# Engineering a minibinder against a bacterial SnoaL-like domain protein

The target is a bacterial SnoaL-like domain protein.

Target sequence: MTEELTAFMQAYERANNSHVWANVAPMVAADATYWFTDGSYKGIEEIHQAVEATFEKLQDEVYKITELKWPVVSENVAVCTYKFSWQATIDGVKHSGGGRGTNVLEKQNNTWMIVHEHLSK

Starting binder sequence: SDEEIAKMSDTQLLYPLVKYINELIAEAIDLPDEERKKILENGLEQLRKALEALKKKGLVSEKTAKQRMAGLRNWVEFNEEMIRLEKKRKAQQ

A model of the two together, with the target as the first chain:
Amino acid sequence: MTEELTAFMQAYERANNSHVWANVAPMVAADATYWFTDGSYKGIEEIHQAVEATFEKLQDEVYKITELKWPVVSENVAVCTYKFSWQATIDGVKHSGGGRGTNVLEKQNNTWMIVHEHLSK
Amino acid sequence: SDEEIAKMSDTQLLYPLVKYINELIAEAIDLPDEERKKILENGLEQLRKALEALKKKGLVSEKTAKQRMAGLRNWVEFNEEMIRLEKKRKAQQ
């Protein structure tokens, strides 16, 4: 169970690092909510726009998830916490950042989906 | 319809394709690995044909069609691996 869920979050990390929304979209529930430090996004359309804007802004972004923990695991619901960091070029200047993340996952049609993501410092 | 498709956002068009493939995965999950792979490859081929038809009608770009197919294939491959790991875990119980 946890091995499977850890692989999901590793695939999510890789999908985000591809900077292609089509790789991320299948992992996110249509009615998911994402709380970023810059705003709240409800539903897949708003999340798509927010994620795509990040891909356009952060050139050559490298995104890392570390210290992944699973405080809640059941057959069809899971909650993880983690540290995230990113490095990217913005307007020709290198930047980095990071924080903490919480994702709520639900198994829908026998596939895991992110139903909520909360990123903070 | 073609008019409805022309008005759809990328996400609005992508999610019916994701739903289709997820339903195939769910229907085939308990089948032997080789039989499931054939069903899912056939499903991906049907999606490729649908996207090619939309591309020929000018309703999606070549870039969009390629990206959606790559994403759908990556998703199928990921789920095949998860099913394999789950079967291994259950066999060890």

All structures and binding effects described here are predicted by computation, and none has been measured.

## The faces of binder helices 2 and 4

Mutant 1 carries G71Q and F78M, both in helix 4. One would expect it to bind more weakly than the starting design, our first incumbent. Neither design can be placed reliably on the target, so no contacts are available to explain the difference. Both mutations are discarded.

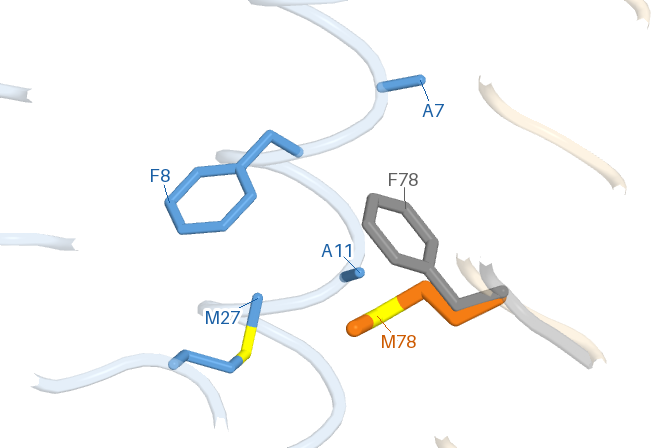
F78M beside target A7, F8, A11 and M27, with the old side chain in gray, the new one in orange and target residues in blue. The close-ups each come from a single predicted structure, whose polar contacts are dashed; the description keeps to bonds found in a majority of the models.

Mutant 2 combines Y15L and N22S in helix 2. The predicted verdict is an impaired binder. Both side chains become smaller, but the binding geometry is uncertain before and after, and the loss cannot be traced to either. The starting design stays.

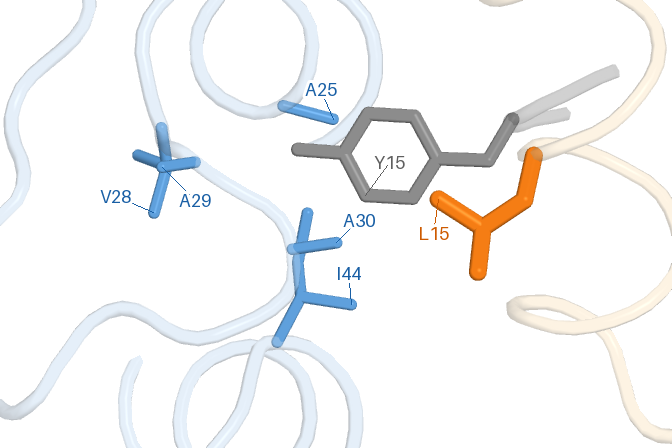
Y15L with target A25, V28, A29, A30 and I44.

Mutant 3 is V18I, in helix 2. For this binder, the mutation is predicted to help binding. The valine design has no well-defined position on the target, whereas the mutant settles with I18 against target A25 and P26. Isoleucine keeps valine's branched shape and adds one carbon, plausibly enough to reach this small nonpolar patch. V18I becomes the incumbent.

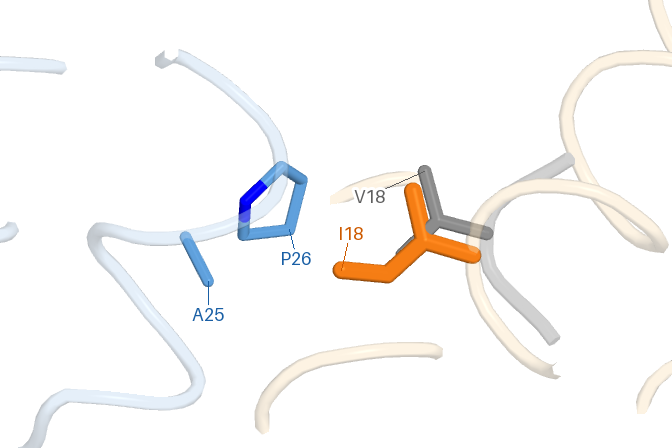
V18I next to target A25 and P26.

Mutant 4 pairs S9N, in a loop, with F78M in helix 4. We would expect much weaker binding than the incumbent's. Before the change, S9 hydrogen-bonds to target E45, and the F78 ring lies against target A7, F8 and A11. Afterward the complex is poorly defined. Asparagine may misplace the hydrogen bond, or flexible methionine may cover the nonpolar surface less well than a ring. Neither is kept.

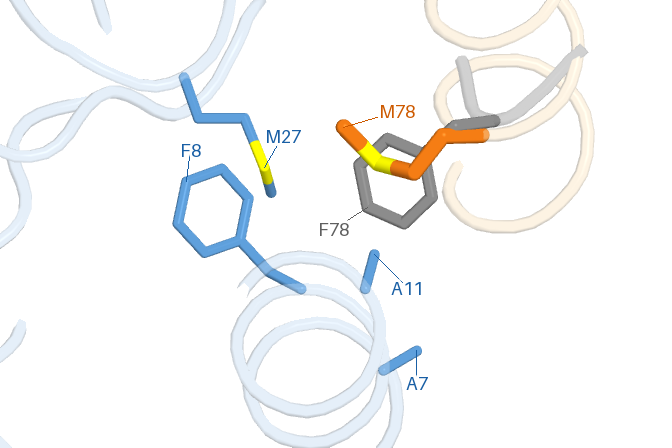
F78M with target A7, F8, A11 and M27.

Mutant 5 introduces Y20F and I29A in helix 2. The computed verdict is an improved binder. Position 20 makes no lasting target contact with either ring. I29 rests against target N110, which A29 only grazes. Elsewhere, binder Y15 gains contact with target I44, binder I25 with target T111, and binder A26 with target N109. Trimming position 29 may let the helix sit closer, although its effect cannot be separated from that of Y20F. Both mutations join V18I in the incumbent.

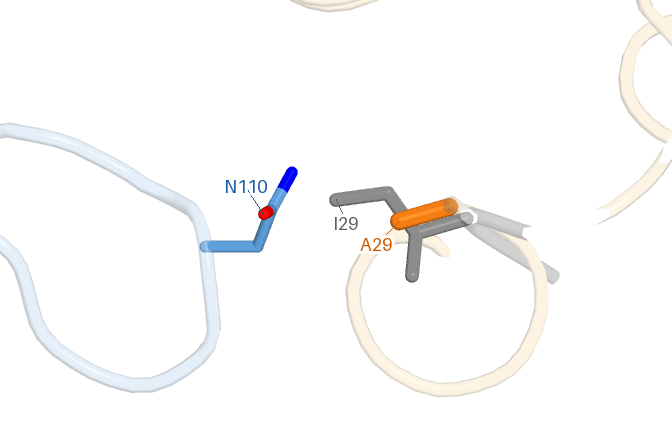
I29A beside target N110.

Mutant 6 makes I18R in helix 2 and W75L in helix 4. Together they are predicted to hinder binding severely. In the incumbent, I18 meets target A25 and P26, while W75 covers target P26, M27 and T111. The mutant has no dependable docking position. One mutation brings charge to a largely nonpolar surface and the other removes a broad ring from it, so either could be responsible. The incumbent stands.

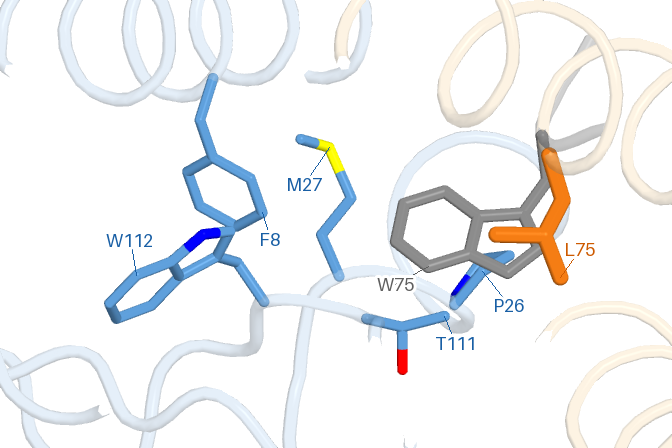
W75L, with the mutant laid onto the earlier design's pose, near target F8, P26, M27, T111 and W112.

## The rim and the nonpolar center

Mutant 7 carries A26N in helix 2 and M82N in helix 4. One would expect it to bind far more weakly than the incumbent. A26 originally sits against target loop residue N109, and M82 against target E4. With the asparagines, no reliable arrangement emerges. Crowding at 26 and lost reach at 82 are both reasonable explanations, and the pair is dropped.

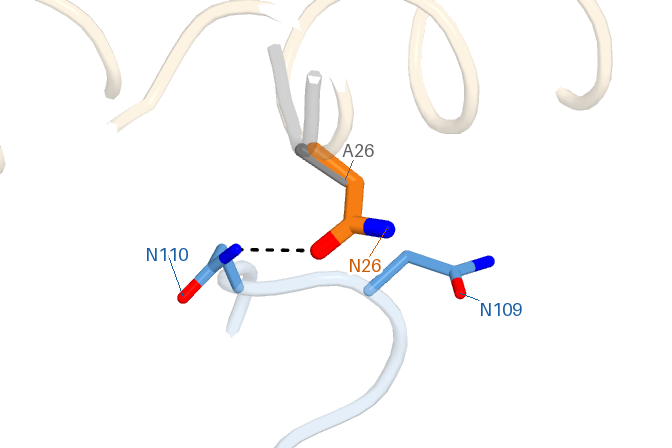
A26N beside target N109 and N110.

Mutant 8 combines T11I in helix 2 with M82E in helix 4. The prediction is a greatly impaired binder. T11 hydrogen-bonds to target W21 and H48 and nestles against target I44, E45 and H48, while M82 touches target E4. The mutant's own placement is uncertain. Isoleucine lacks threonine's hydroxyl, and glutamate at 82 would put a negative charge beside an acidic target residue. Either could cause the loss, and neither is retained.

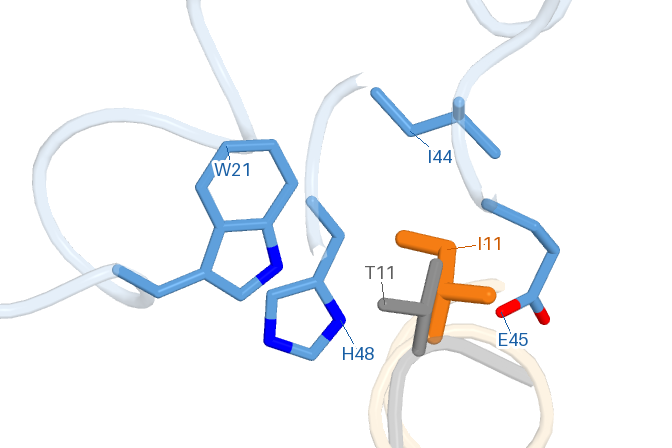
T11I, with the mutant superposed on the earlier design's pose, among target W21, I44, E45 and H48.

Mutant 9 introduces I18W in helix 2 and F78I in helix 4. For this binder, the pair strongly hinders modelled binding. W18 keeps the contact with target P26 but loses target A25. I78 keeps target A11 and reaches target M27, giving up target A7 and F8. Binder W75 and M82 now meet target F8, and M82 also meets target W112.

Meanwhile, binder Y15 loses its hydrogen bond to the target V28 backbone and its contact with target A30, and binder D10 leaves target H48. Both replacements are hydrophobic, so the result suggests that shape matters as well as nonpolar character. The incumbent is unchanged.

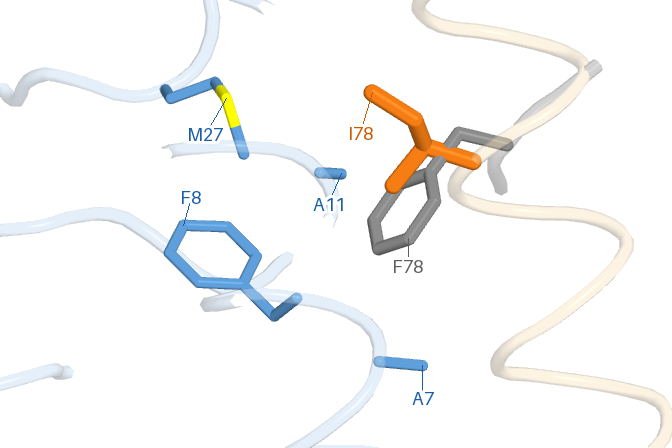
F78I with target A7, F8, A11 and M27.

Mutant 10 makes M82I and L85E in helix 4. Much weaker binding is expected. M82 and L85 both lean on target E4 in the incumbent, but the mutant cannot be positioned with any certainty. Branched isoleucine may fit poorly where methionine lay, and E85 may be repelled by target E4. Both are set aside.

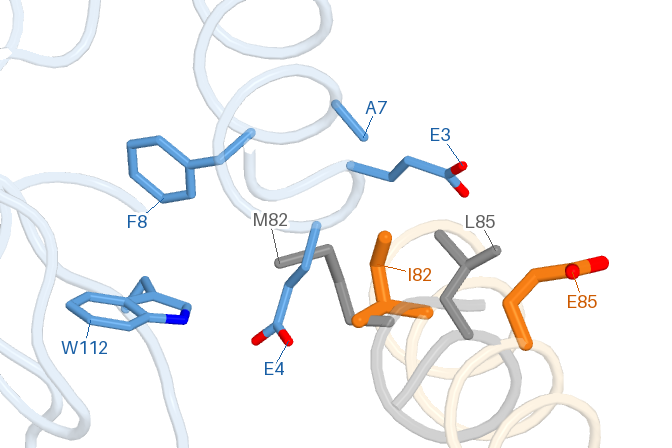
M82I and L85E near target E3, E4, A7, F8 and W112.

Mutant 11 is E86K, in helix 4. The computed verdict is a severely impaired binder. E86 forms a salt bridge with target K107 and a backbone hydrogen bond with target E4, although it also lies near the acidic target E75. K86 loses these interactions and places a positive charge near target K107. Binder M82 gains target A7, but binder D10, I25 and A26 part from target H48, T111 and N109, respectively. Turning attraction into repulsion probably unsettles the wider interface. E86 stays.

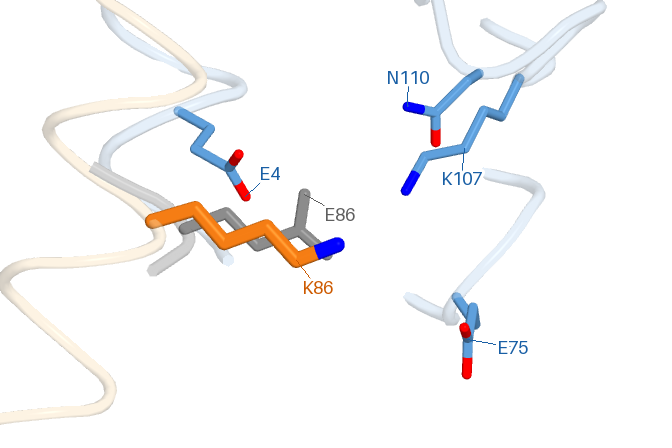
E86K with target E4, E75, K107 and N110.

Mutant 12 pairs I18M in helix 2 with L85F in helix 4. The combination is predicted to hinder binding greatly. The incumbent sets I18 against target A25 and P26, and L85 against target E4, whereas the mutant has no clear binding mode. Both positions remain nonpolar, which again points to shape, though it does not tell us at which site. Neither mutation is kept.

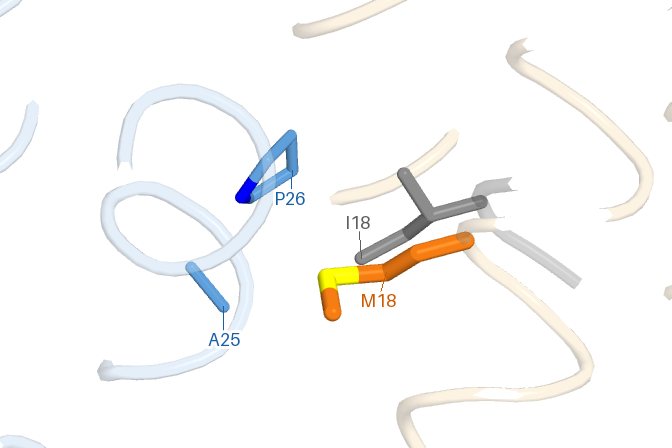
I18M next to target A25 and P26.

## Along binder helix 2

Mutant 13 is P16I. One would expect it to bind more tightly than the incumbent. Neither proline nor isoleucine here touches the target consistently, yet neighboring L14 and Y15 both gain contact with target A25, while binder D10 loses target H48. Proline lacks the backbone amide hydrogen used in helical hydrogen bonds, so replacing it may regularize helix 2 and present its neighbors better. P16I is carried forward.

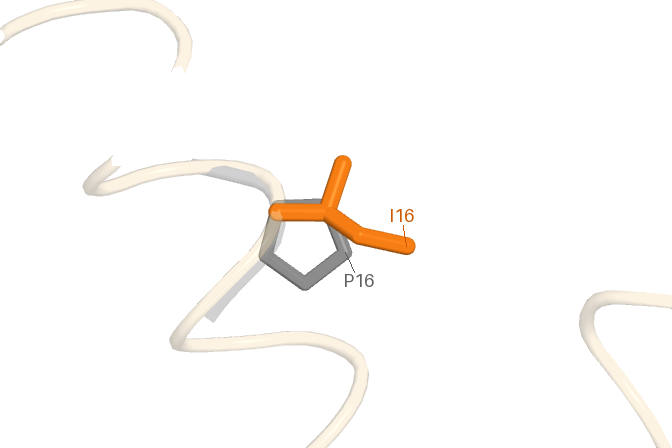
P16I, with no target residue close enough to be drawn.

Mutant 14 is A26E. The predicted verdict is a much poorer binder. Alanine fits against target N109, and with glutamate the complex is no longer well defined. This single mutation shows that a change at 26 can suffice for a large loss. Taken with the earlier mutant containing A26N, it suggests little room for a larger polar group. Alanine is retained.

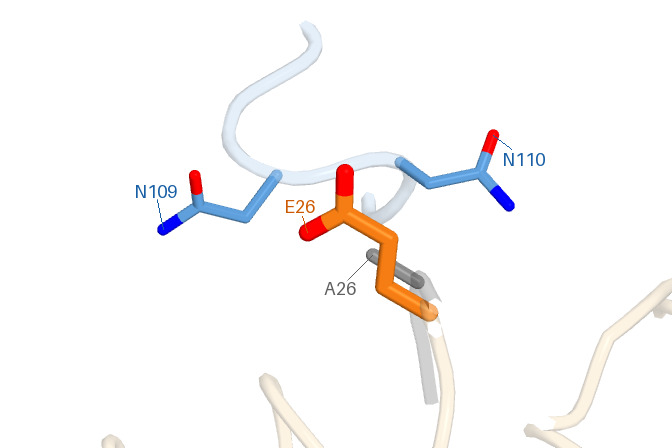
A26E beside target N109 and N110.

Mutant 15 is I18R alone. For this binder, it sharply hinders predicted binding. The isoleucine contact with target A25 and P26 gives way to an unresolved complex, probably because a long, charged side chain suits this small nonpolar patch poorly. Arginine is therefore damaging without W75L, whose own effect remains unknown. I18 stays.

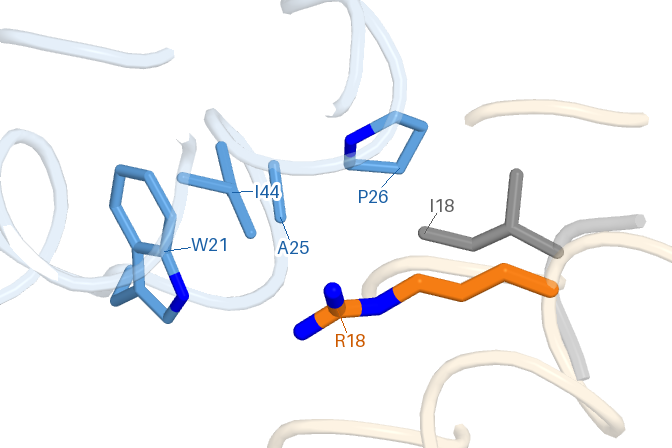
I18R, with the mutant laid onto the earlier design's pose, near target W21, A25, P26 and I44.

## The periphery of the interface

Mutant 16 combines D33E in helix 3 with R68F in helix 4. We would expect tighter binding than the incumbent's. Position 33 has no persistent target contact in either form. R68 brushes target W21 and A22, and F68 brushes only the latter. Elsewhere, binder L14 gains contact with target A22, and binder E86 again lies near the like-charged target E75. These small shifts do not clearly explain the gain or assign it to one mutation. Both enter the incumbent.

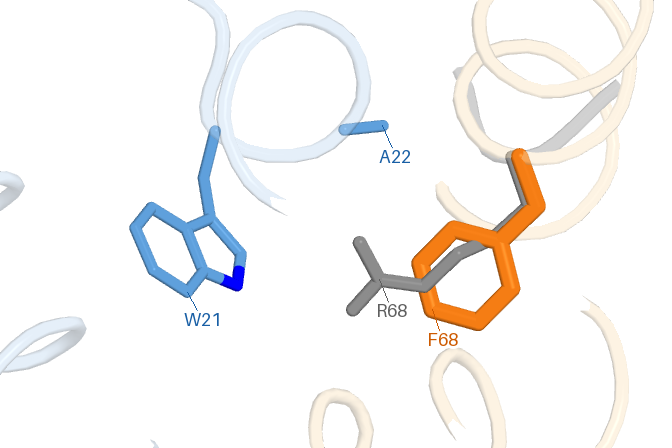
R68F beside target W21 and A22.

Mutant 17 carries L85K and E86Y in helix 4. The modelled verdict is an impaired binder. L85 rests on target E4, whereas K85 finds no stable partner. Y86 only skims target E4, giving up the salt bridge to target K107 along with the unfavorable proximity to target E75. The lost packing and charge pairing appear to outweigh any relief from repulsion. The incumbent holds.

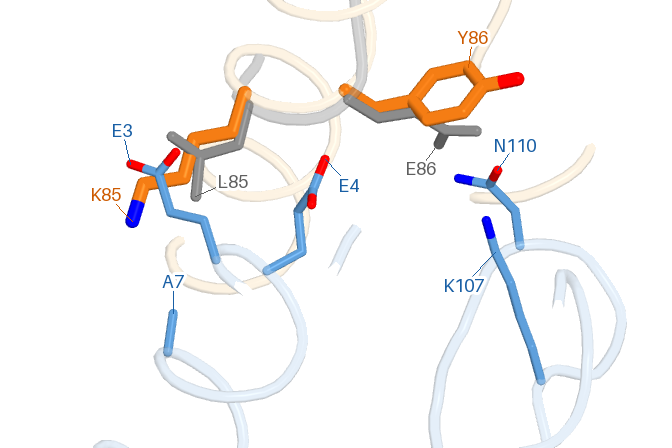
E86Y and L85K near target E3, E4, A7, K107 and N110.

Mutant 18 is A26T, in helix 2. This mutation is predicted to hinder binding. Threonine preserves alanine's contact with target N109 and adds a hydrogen bond to that residue's backbone, while binder E86 no longer lies close to target E75. These changes look favorable and do not explain the loss. Tight space at 26 is a possible reason, consistent with the larger penalty for glutamate. An added hydrogen bond need not improve a design, and A26T is discarded.

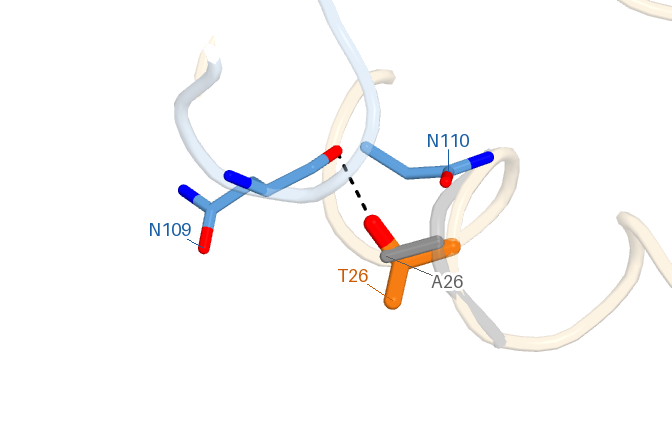
A26T beside target N109 and N110.

## The whole interface

The best design overall is mutant 16, which carries P16I, V18I, Y20F, I29A, D33E and R68F. It is predicted to bind far better than the starting design, and its interface is modelled with confidence.

Final binder sequence: SDEEIAKMSDTQLLYILIKFINELIAEAADLPEEERKKILENGLEQLRKALEALKKKGLVSEKTAKQFMAGLRNWVEFNEEMIRLEKKRKAQQ

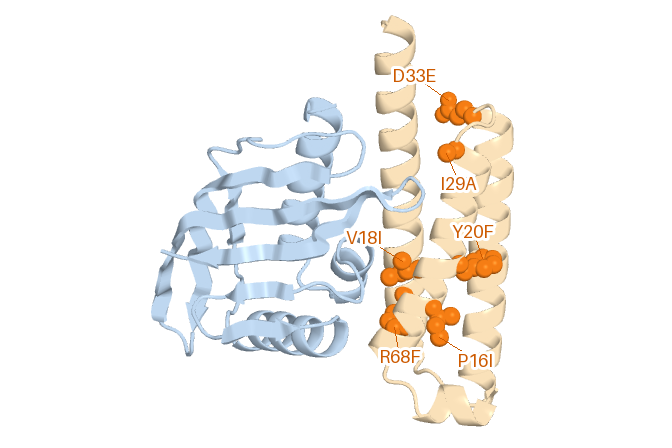
The whole final complex, with the target in pale blue, the binder in pale orange and side chains that differ from the start as orange spheres.

The predictions favor a closely fitted nonpolar center supplied by binder helices 2 and 4. Isoleucine at 18 meets target A25 and P26, with L14 alongside on target A22 and A25. The W75 ring covers target P26, M27 and T111, and the F78 ring covers target A7, F8 and A11. Every mutant replacing one of these rings fares worse, although each also carries a second mutation.

Around this center, the favored design offers specific polar partners. Its hydroxyl-bearing residues form hydrogen bonds: S9 with target E45, T11 with target W21 and H48, and Y15 with the backbone of target A25 and V28. Binder N74 hydrogen-bonds to target N23. An acidic side chain at 86 pairs with target K107, and binder R89 pairs with target E4, against which the nonpolar M82 and L85 also rest.

The predictions further favor a small alanine at 26, facing target N109, and isoleucine over proline at 16, away from direct contact. Y20F with I29A, and D33E with R68F, are supported only as pairs. The clearest things to avoid are arginine at 18, larger polar residues at 26 and a positive charge at 86. With less certainty, the paired mutations also argue against reshaping the nonpolar center or placing acidic residues at 82 and 85, opposite target E4.